Designing a helical minibinder against sporulation protein YabP

The site on YabP, a sporulation protein from Heliobacteriaceae, consists largely of strands and loops that mix greasy side chains with exposed backbone polar groups. The chemical problem is to cover this surface with helices whose own backbone is mostly hydrogen-bonded already, leaving the work to side chains.

Target sequence: MDVHGDKAHGFAVTDRKSITIRGVTQVGAFDEVEIYMVTVRGPLLLRGEGLQITQLNLDDKVLSVEGRIDAVQYVEEHSPQNLKQKGKNLLERLLR

Starting binder, 70 residues: MTIPEKYRALKEKYRRKYRAIARRHRRNIRRWQRGEISFEELMATLNDALQAALRERNREFGEVRAEEQQ

Backbone model:
Amino acid sequence: MDVHGDKAHGFAVTDRKSITIRGVTQVGAFDEVEIYMVTVRGPLLLRGEGLQITQLNLDDKVLSVEGRIDAVQYVEEHSPQNLKQKGKNLLERLLR
Amino acid sequence: MTIPEKYRALKEKYRRKYRAIARRHRRNIRRWQRGEISFEELMATLNDALQAALRERNREFGEVRAEEQQ
């Protein structure tokens, strides 16, 4: 184990039925198929089915989710103004 | 209520609660887009609501688990 002494970002998927993600600083949006979050390594999109958040502790930077896990995708961040566009895209998915 | 029924009721209770939080967040996204609240206010409001609901959920699930172990 090559941990450096600070808690870093990482995630562990168990049986494709749950995921625990470390280094999470906030949840940006969520529903049963997608959860958008901000991590110390940038924005991250979790996709799946039947997703339910089961733990959120922002002091410890831990997020746990149960459901079928389909994908974990880091969202590229090009500039500060892209945060609004990424929020708009996520809004369009949530409002369908 | 039996233990399995208590778990099922709690799961449905919190599914409804999370859906309500998500609906309010969608309304707040529109407020943010209109410039009525800041991005930080939008995110803090969602994350505070989620953490409060999860604290409540975990307490209630813990109570049923303790009862089950009797």

All structures and changes in binding here come from computation, with nothing measured. Each variant is built on and compared with the template, the best design so far. Mutations always refer to the binder.

1. Q51I+N58E, in helix 2. Q51 lies against target L56 and L58 and hydrogen-bonds to the L58 backbone, while N58 grazes target T54. Predicted binding is essentially unchanged, so the template stays. I51 keeps both leucine contacts without the bond, and E58 makes no lasting contact. That bond appears dispensable here.

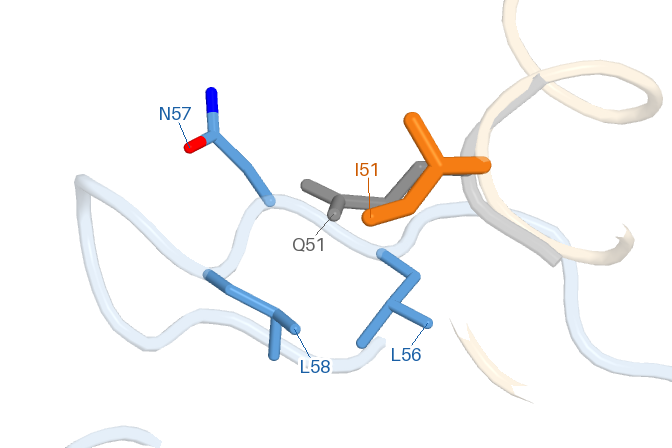
Q51I beside target L56, N57 and L58, with the old side chain gray, the new one orange and target residues blue. Dashes in these pictures mark polar contacts in a single prediction; the discussion ignores those that don't recur across predictions.

2. R26F+L46E. R26, in helix 1, brushes target L94 and L95, and L46, in helix 2, rests on target V27, G28 and F30. The pair is predicted to diminish binding sharply and is dropped. No reliable pose emerges. Burying a carboxylate against greasy residues is a plausible cause, though neither mutation is isolated.

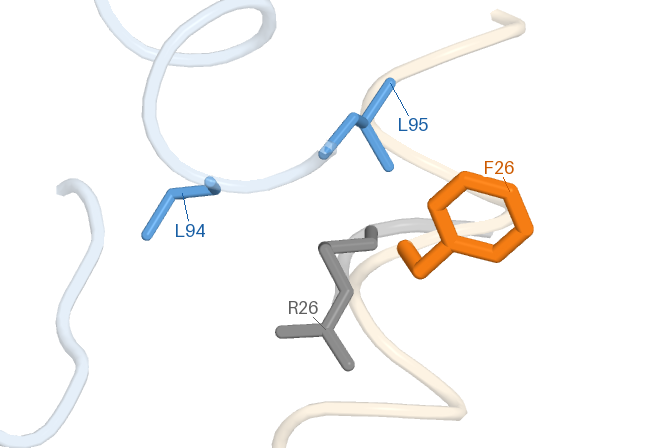
R26F near target L94 and L95, with the variant laid onto the earlier design's pose.

3. R15K+I29P, in helix 1. R15 skims target E32 and Q52, and I29 contacts target L91. This is expected to hurt badly, and the template is retained. The binder cannot be placed with confidence. Proline lacks the backbone NH that a helix needs, making it the likelier culprit.

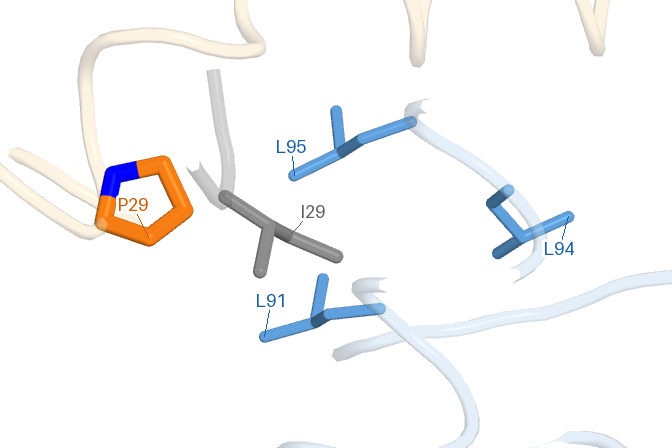
I29P near target L91, L94 and L95.

4. L50Y+L54F, in helix 2. L50 covers target V27, F30, I53 and L56, while L54 runs along the target strand from I53 to L56. The modelled interface deteriorates severely, so both leucines stay. The pose is uncertain, but two aromatic rings may simply be too bulky here.

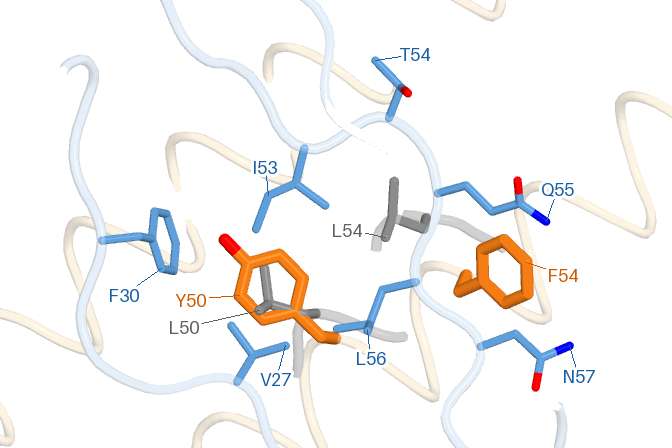
L50Y+L54F among target V27, F30 and I53 through N57.

5. N47Q. N47, in helix 2, touches target Q26, V27 and L58 and hydrogen-bonds to the V27 backbone. The mutation is predicted to boost binding and enters the template. Q47 contacts target L56 and bonds to the L58 backbone instead. Binder H25 picks up the target V27 backbone and F30 side chain, and binder R26 bonds to the F30 backbone, although some packing is lost, including binder I21 on F30. The longer amide seems to allow a better arrangement of backbone bonds across both helices.

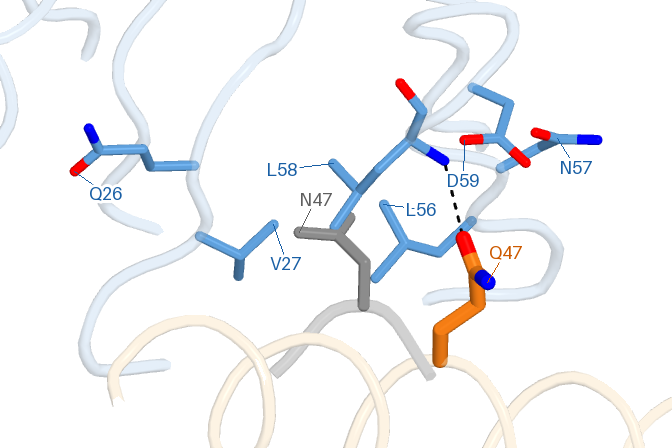
N47Q with target Q26, V27 and L56 through D59.

6. L46N. L46 now sits on target V27, F30 and L56. The swap is expected to reduce affinity greatly and is discarded. N46 only grazes V27 and F30, and binder H25 loses its bond to the target G28 backbone. New contacts elsewhere do not compensate. Asparagine is close to leucine in size, so lost hydrophobic burial is the likely reason.

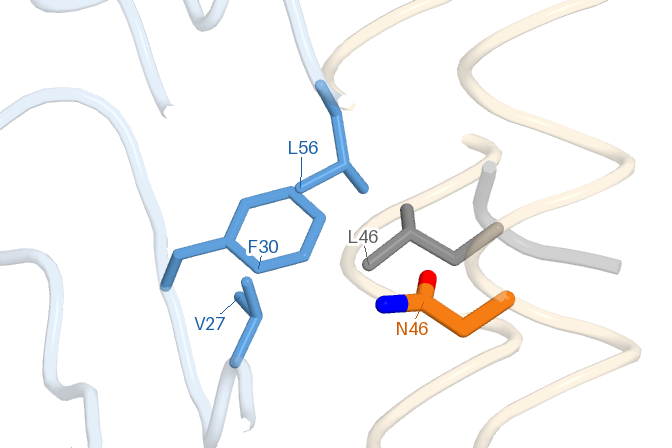
L46N facing target V27, F30 and L56.

7. Q47W. Q47 touches target L56 and bonds to the L58 backbone. Tryptophan is predicted to impair binding, so glutamine stays. W47 keeps the L56 contact but not the bond, suggesting that extra surface cannot replace a well-placed amide.

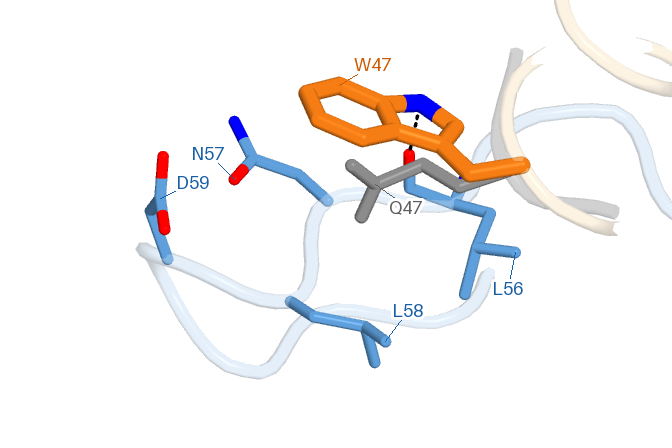
Q47W beside target L56 through D59.

8. L46N+L54I. L46 covers target V27, F30 and L56, and L54 touches target T54. A large loss of affinity is expected, and the template stands. The binder shifts: N46 bonds to the target V27 and G28 backbones, which binder H25 gives up, and I54 meets target I53, Q55 and L56. L46N was already costly alone, so this says little about I54.

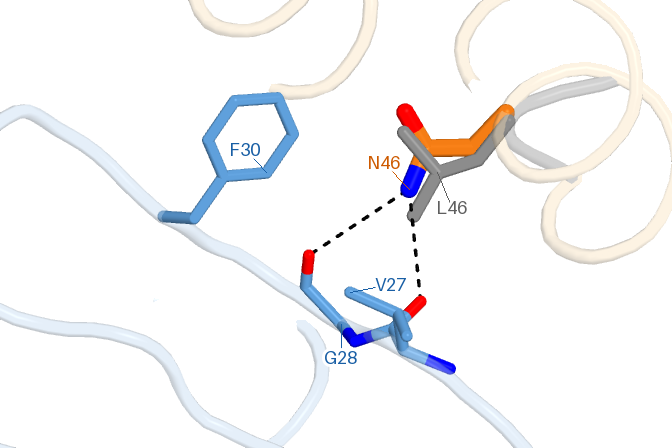
L46N by target V27, G28 and F30, with the old binder laid onto the new pose.

9. Q33D+F39L. Q33, in helix 1, brushes target E92 and L95, and F39, in helix 2, leans on target Q26 and L91. The modelled interface improves, and both mutations carry forward. D33 has no stable partner in this model, and L39 keeps only Q26. Binder M43 gains target V27, and Q47 gains target L58. A smaller residue at 39 may let helix 2 settle closer, but the credit cannot be divided.

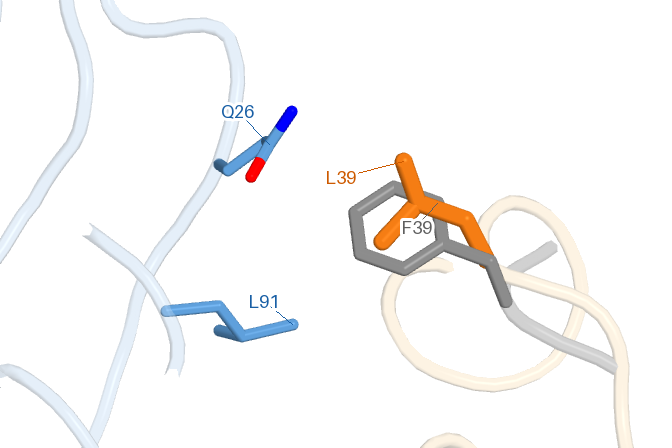
F39L near target Q26 and L91.

10. L46Y. The leucine still lies on target V27, F30 and L56. Tyrosine is predicted to impair binding severely and is not kept. No trustworthy pose is found. Taken with L46N, this suggests that the spot needs a nonpolar side chain of limited size.

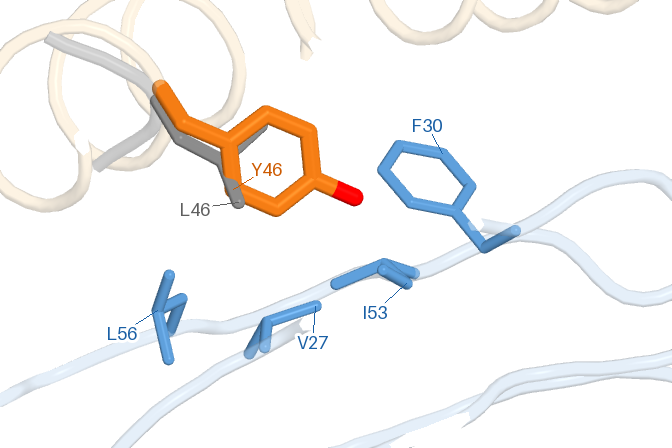
L46Y among target V27, F30, I53 and L56, with the variant laid onto the earlier design's pose.

11. R19M+L54W. R19, in helix 1, forms a salt bridge with target E32, while L54 just reaches target T54. The combination is expected to hurt greatly, leaving the template as it is. With no dependable pose, the lost charge pair and the bulky indole both remain suspects.

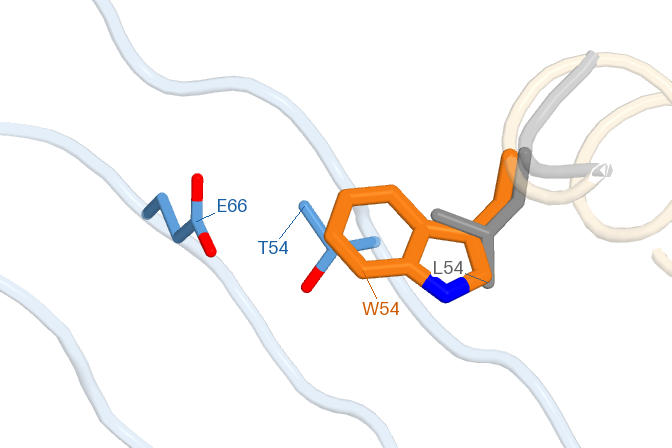
L54W near target T54 and E66, with the variant laid onto the earlier design's pose.

12. A22S. A22, in helix 1, sits against target F30. Predicted binding hardly moves, and alanine stays. S22 keeps that contact and adds a bond to the F30 backbone, while binder R26 loses contact with target A29. The new bond may only repay the cost of taking a hydroxyl out of water.

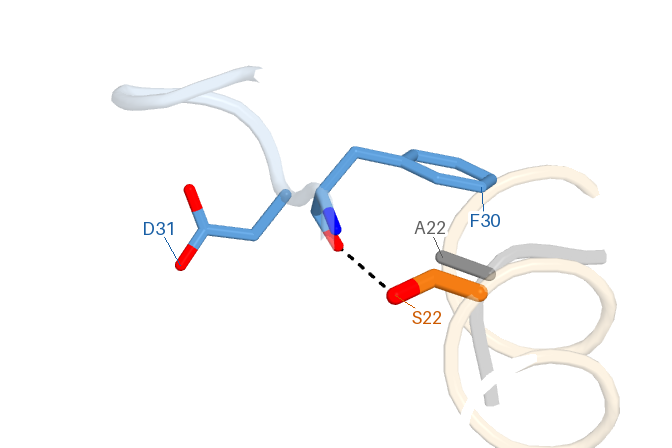
A22S beside target F30 and D31.

13. Y18Q+L50V. Y18, in helix 1, touches target Q52, and L50 contacts target I53 and L56. Together they are expected to enhance affinity, giving a new template. Q18 touches Q52 and I53 and bonds to the I53 backbone, while V50 keeps only L56. Binder Q47 loses its leucine packing, and binder R57 its salt bridge to target E66. The new backbone bond may outweigh these losses, perhaps with valine making room, but neither mutation is tested alone.

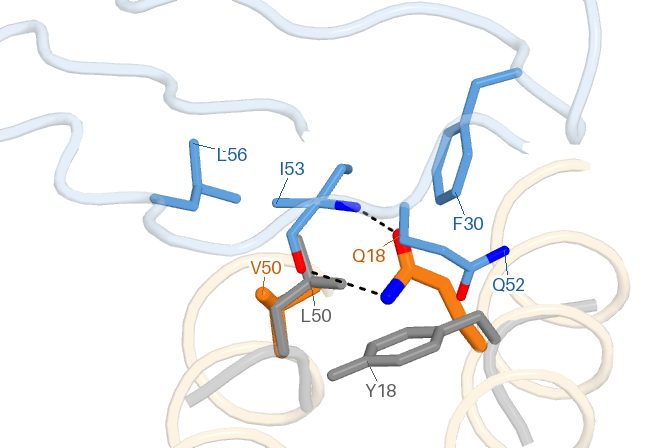
Y18Q+L50V with target F30, Q52, I53 and L56.

14. Q18H. Q18 holds the target I53 backbone and touches the Q52 and I53 residues. No real change in binding is predicted, so glutamine remains. H18 preserves all of this and adds target F30. Either side chain can donate the hydrogen bond, which probably explains the tie.

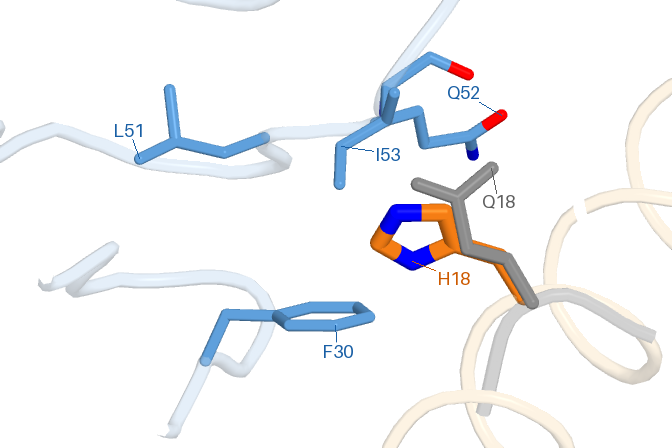
Q18H with target F30, L51, Q52 and I53.

15. I29K+M43E. I29 lies over target G28 and A29, and M43, in helix 2, over target Q26, V27 and L58. These mutations are predicted to diminish binding and are set aside. K29 makes only glancing contacts, E43 retains just L58, and binder R26 loses its bond to the target F30 backbone. Charged side chains probably cover these surfaces less well, even though binder R57 regains target E66.

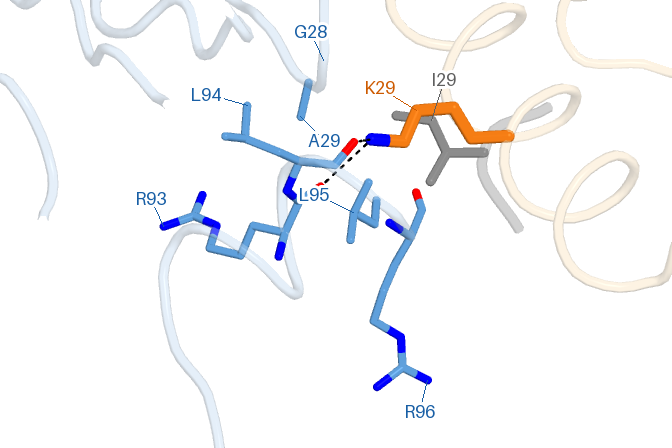
I29K near target G28, A29 and R93 through L95 and R96.

16. L42Q+L46W. L42, in helix 2, has no consistent target contact, whereas L46 covers target V27, F30 and L56. The modelled interface deteriorates greatly, and the template holds. Q42 also stays off the target. W46 keeps the leucine's partners and adds target I53, while binder M43 loses target V27. The contacts alone do not explain so large a drop, though crowding would agree with L46Y.

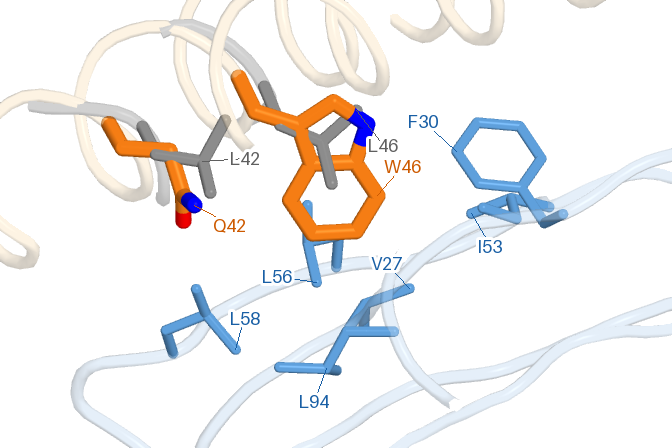
L42Q+L46W with target V27, F30, I53, L56, L58 and L94.

17. W32D+Q47L. W32, in helix 1, skims target E92 and L95, and Q47 bonds to the target L58 backbone. Affinity is expected to fall steeply, so neither is adopted. The binder moves, with D32 forming a salt bridge to target R93 and L47 touching target L56. Both the L58 bond and binder H25's bond to target V27 disappear. This echoes Q47W, although W32D may contribute.

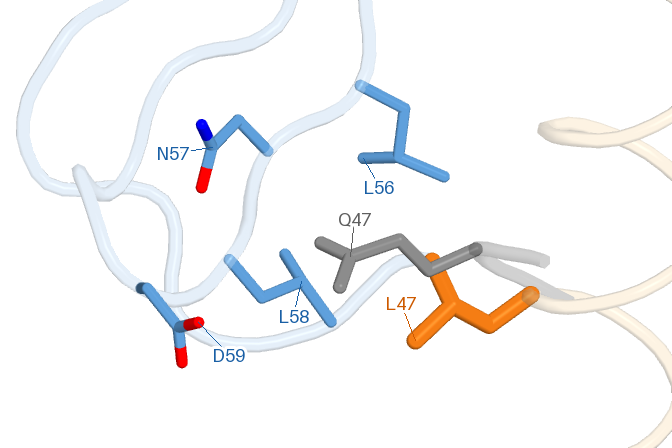
Q47L beside target L56 through D59.

18. A22F+R30I, in helix 1. A22 abuts target F30, while binder R30 has no regular partner. The pair is predicted to impair binding heavily and is rejected. F22 reaches target F30, D31 and L94, and I30 stays out of contact. Binder R26 loses the target F30 backbone and binder I29 loses target G28, suggesting that the ring wedges helix 1 away.

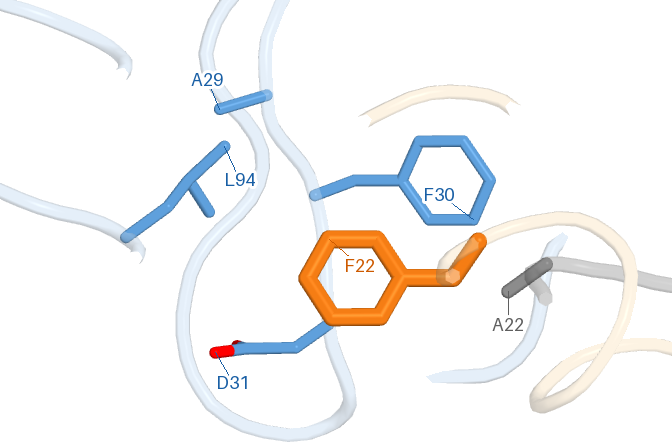
A22F among target A29, F30, D31 and L94.

19. M43R+L54V. M43 spans target Q26, V27 and L58, and L54 touches target T54. Expected affinity is about level, so the template is unchanged. R43 keeps L58 and bonds to the target T25 backbone, V54 keeps T54, and binder Q18 gains target F30 and a bond to the L51 backbone. The new bonds may offset the methionine's lost packing.

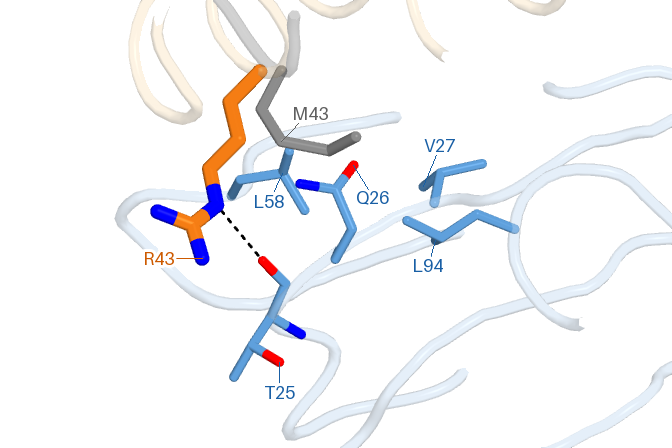
M43R with target T25, Q26, V27, L58 and L94.

The best design comes from variant 13 and carries Y18Q+Q33D+F39L+N47Q+L50V. It is predicted to bind far better than the start, with a confidently modelled interface in which binder D33 now forms a salt bridge with target R96.

Final binder: MTIPEKYRALKEKYRRKQRAIARRHRRNIRRWDRGEISLEELMATLQDAVQAALRERNREFGEVRAEEQQ

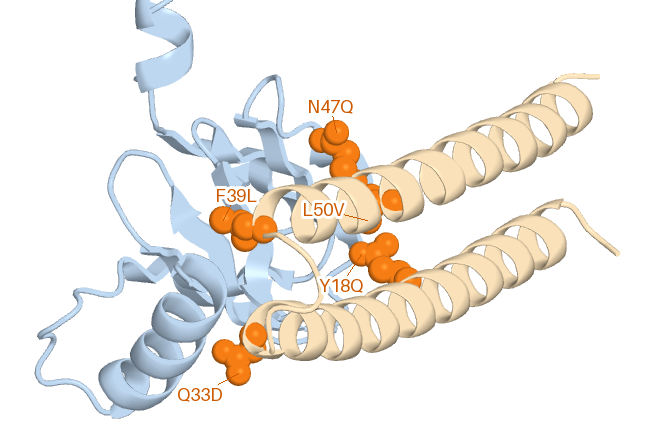
The final complex, with the target pale blue, the binder pale orange and side chains that differ from the start as orange spheres.

For this target, the predictions favor a compact hydrophobic center surrounded by side chains that bond to exposed backbone. The clearest preference is leucine at binder position 46, on target V27, F30 and L56. Around it, binder position 22 suits alanine or serine, and the best design uses I29, L39, M43 and V50 for packing, with leucine or apparently valine serving at 54.

The favored polar anchors are glutamine at binder position 47 for the target L58 backbone, and glutamine or histidine at 18 for the target I53 backbone. Binder H25 and R26 hold the target V27, G28 and F30 backbones, and R19 pairs with target E32, though none of these three is tested alone.

The predictions argue against polar or aromatic residues at binder position 46 and against greasy replacements at 47. On evidence from paired mutations only, they also disfavor aromatics at 22, 50 and 54, proline at 29, and charges at 29 and 43 together.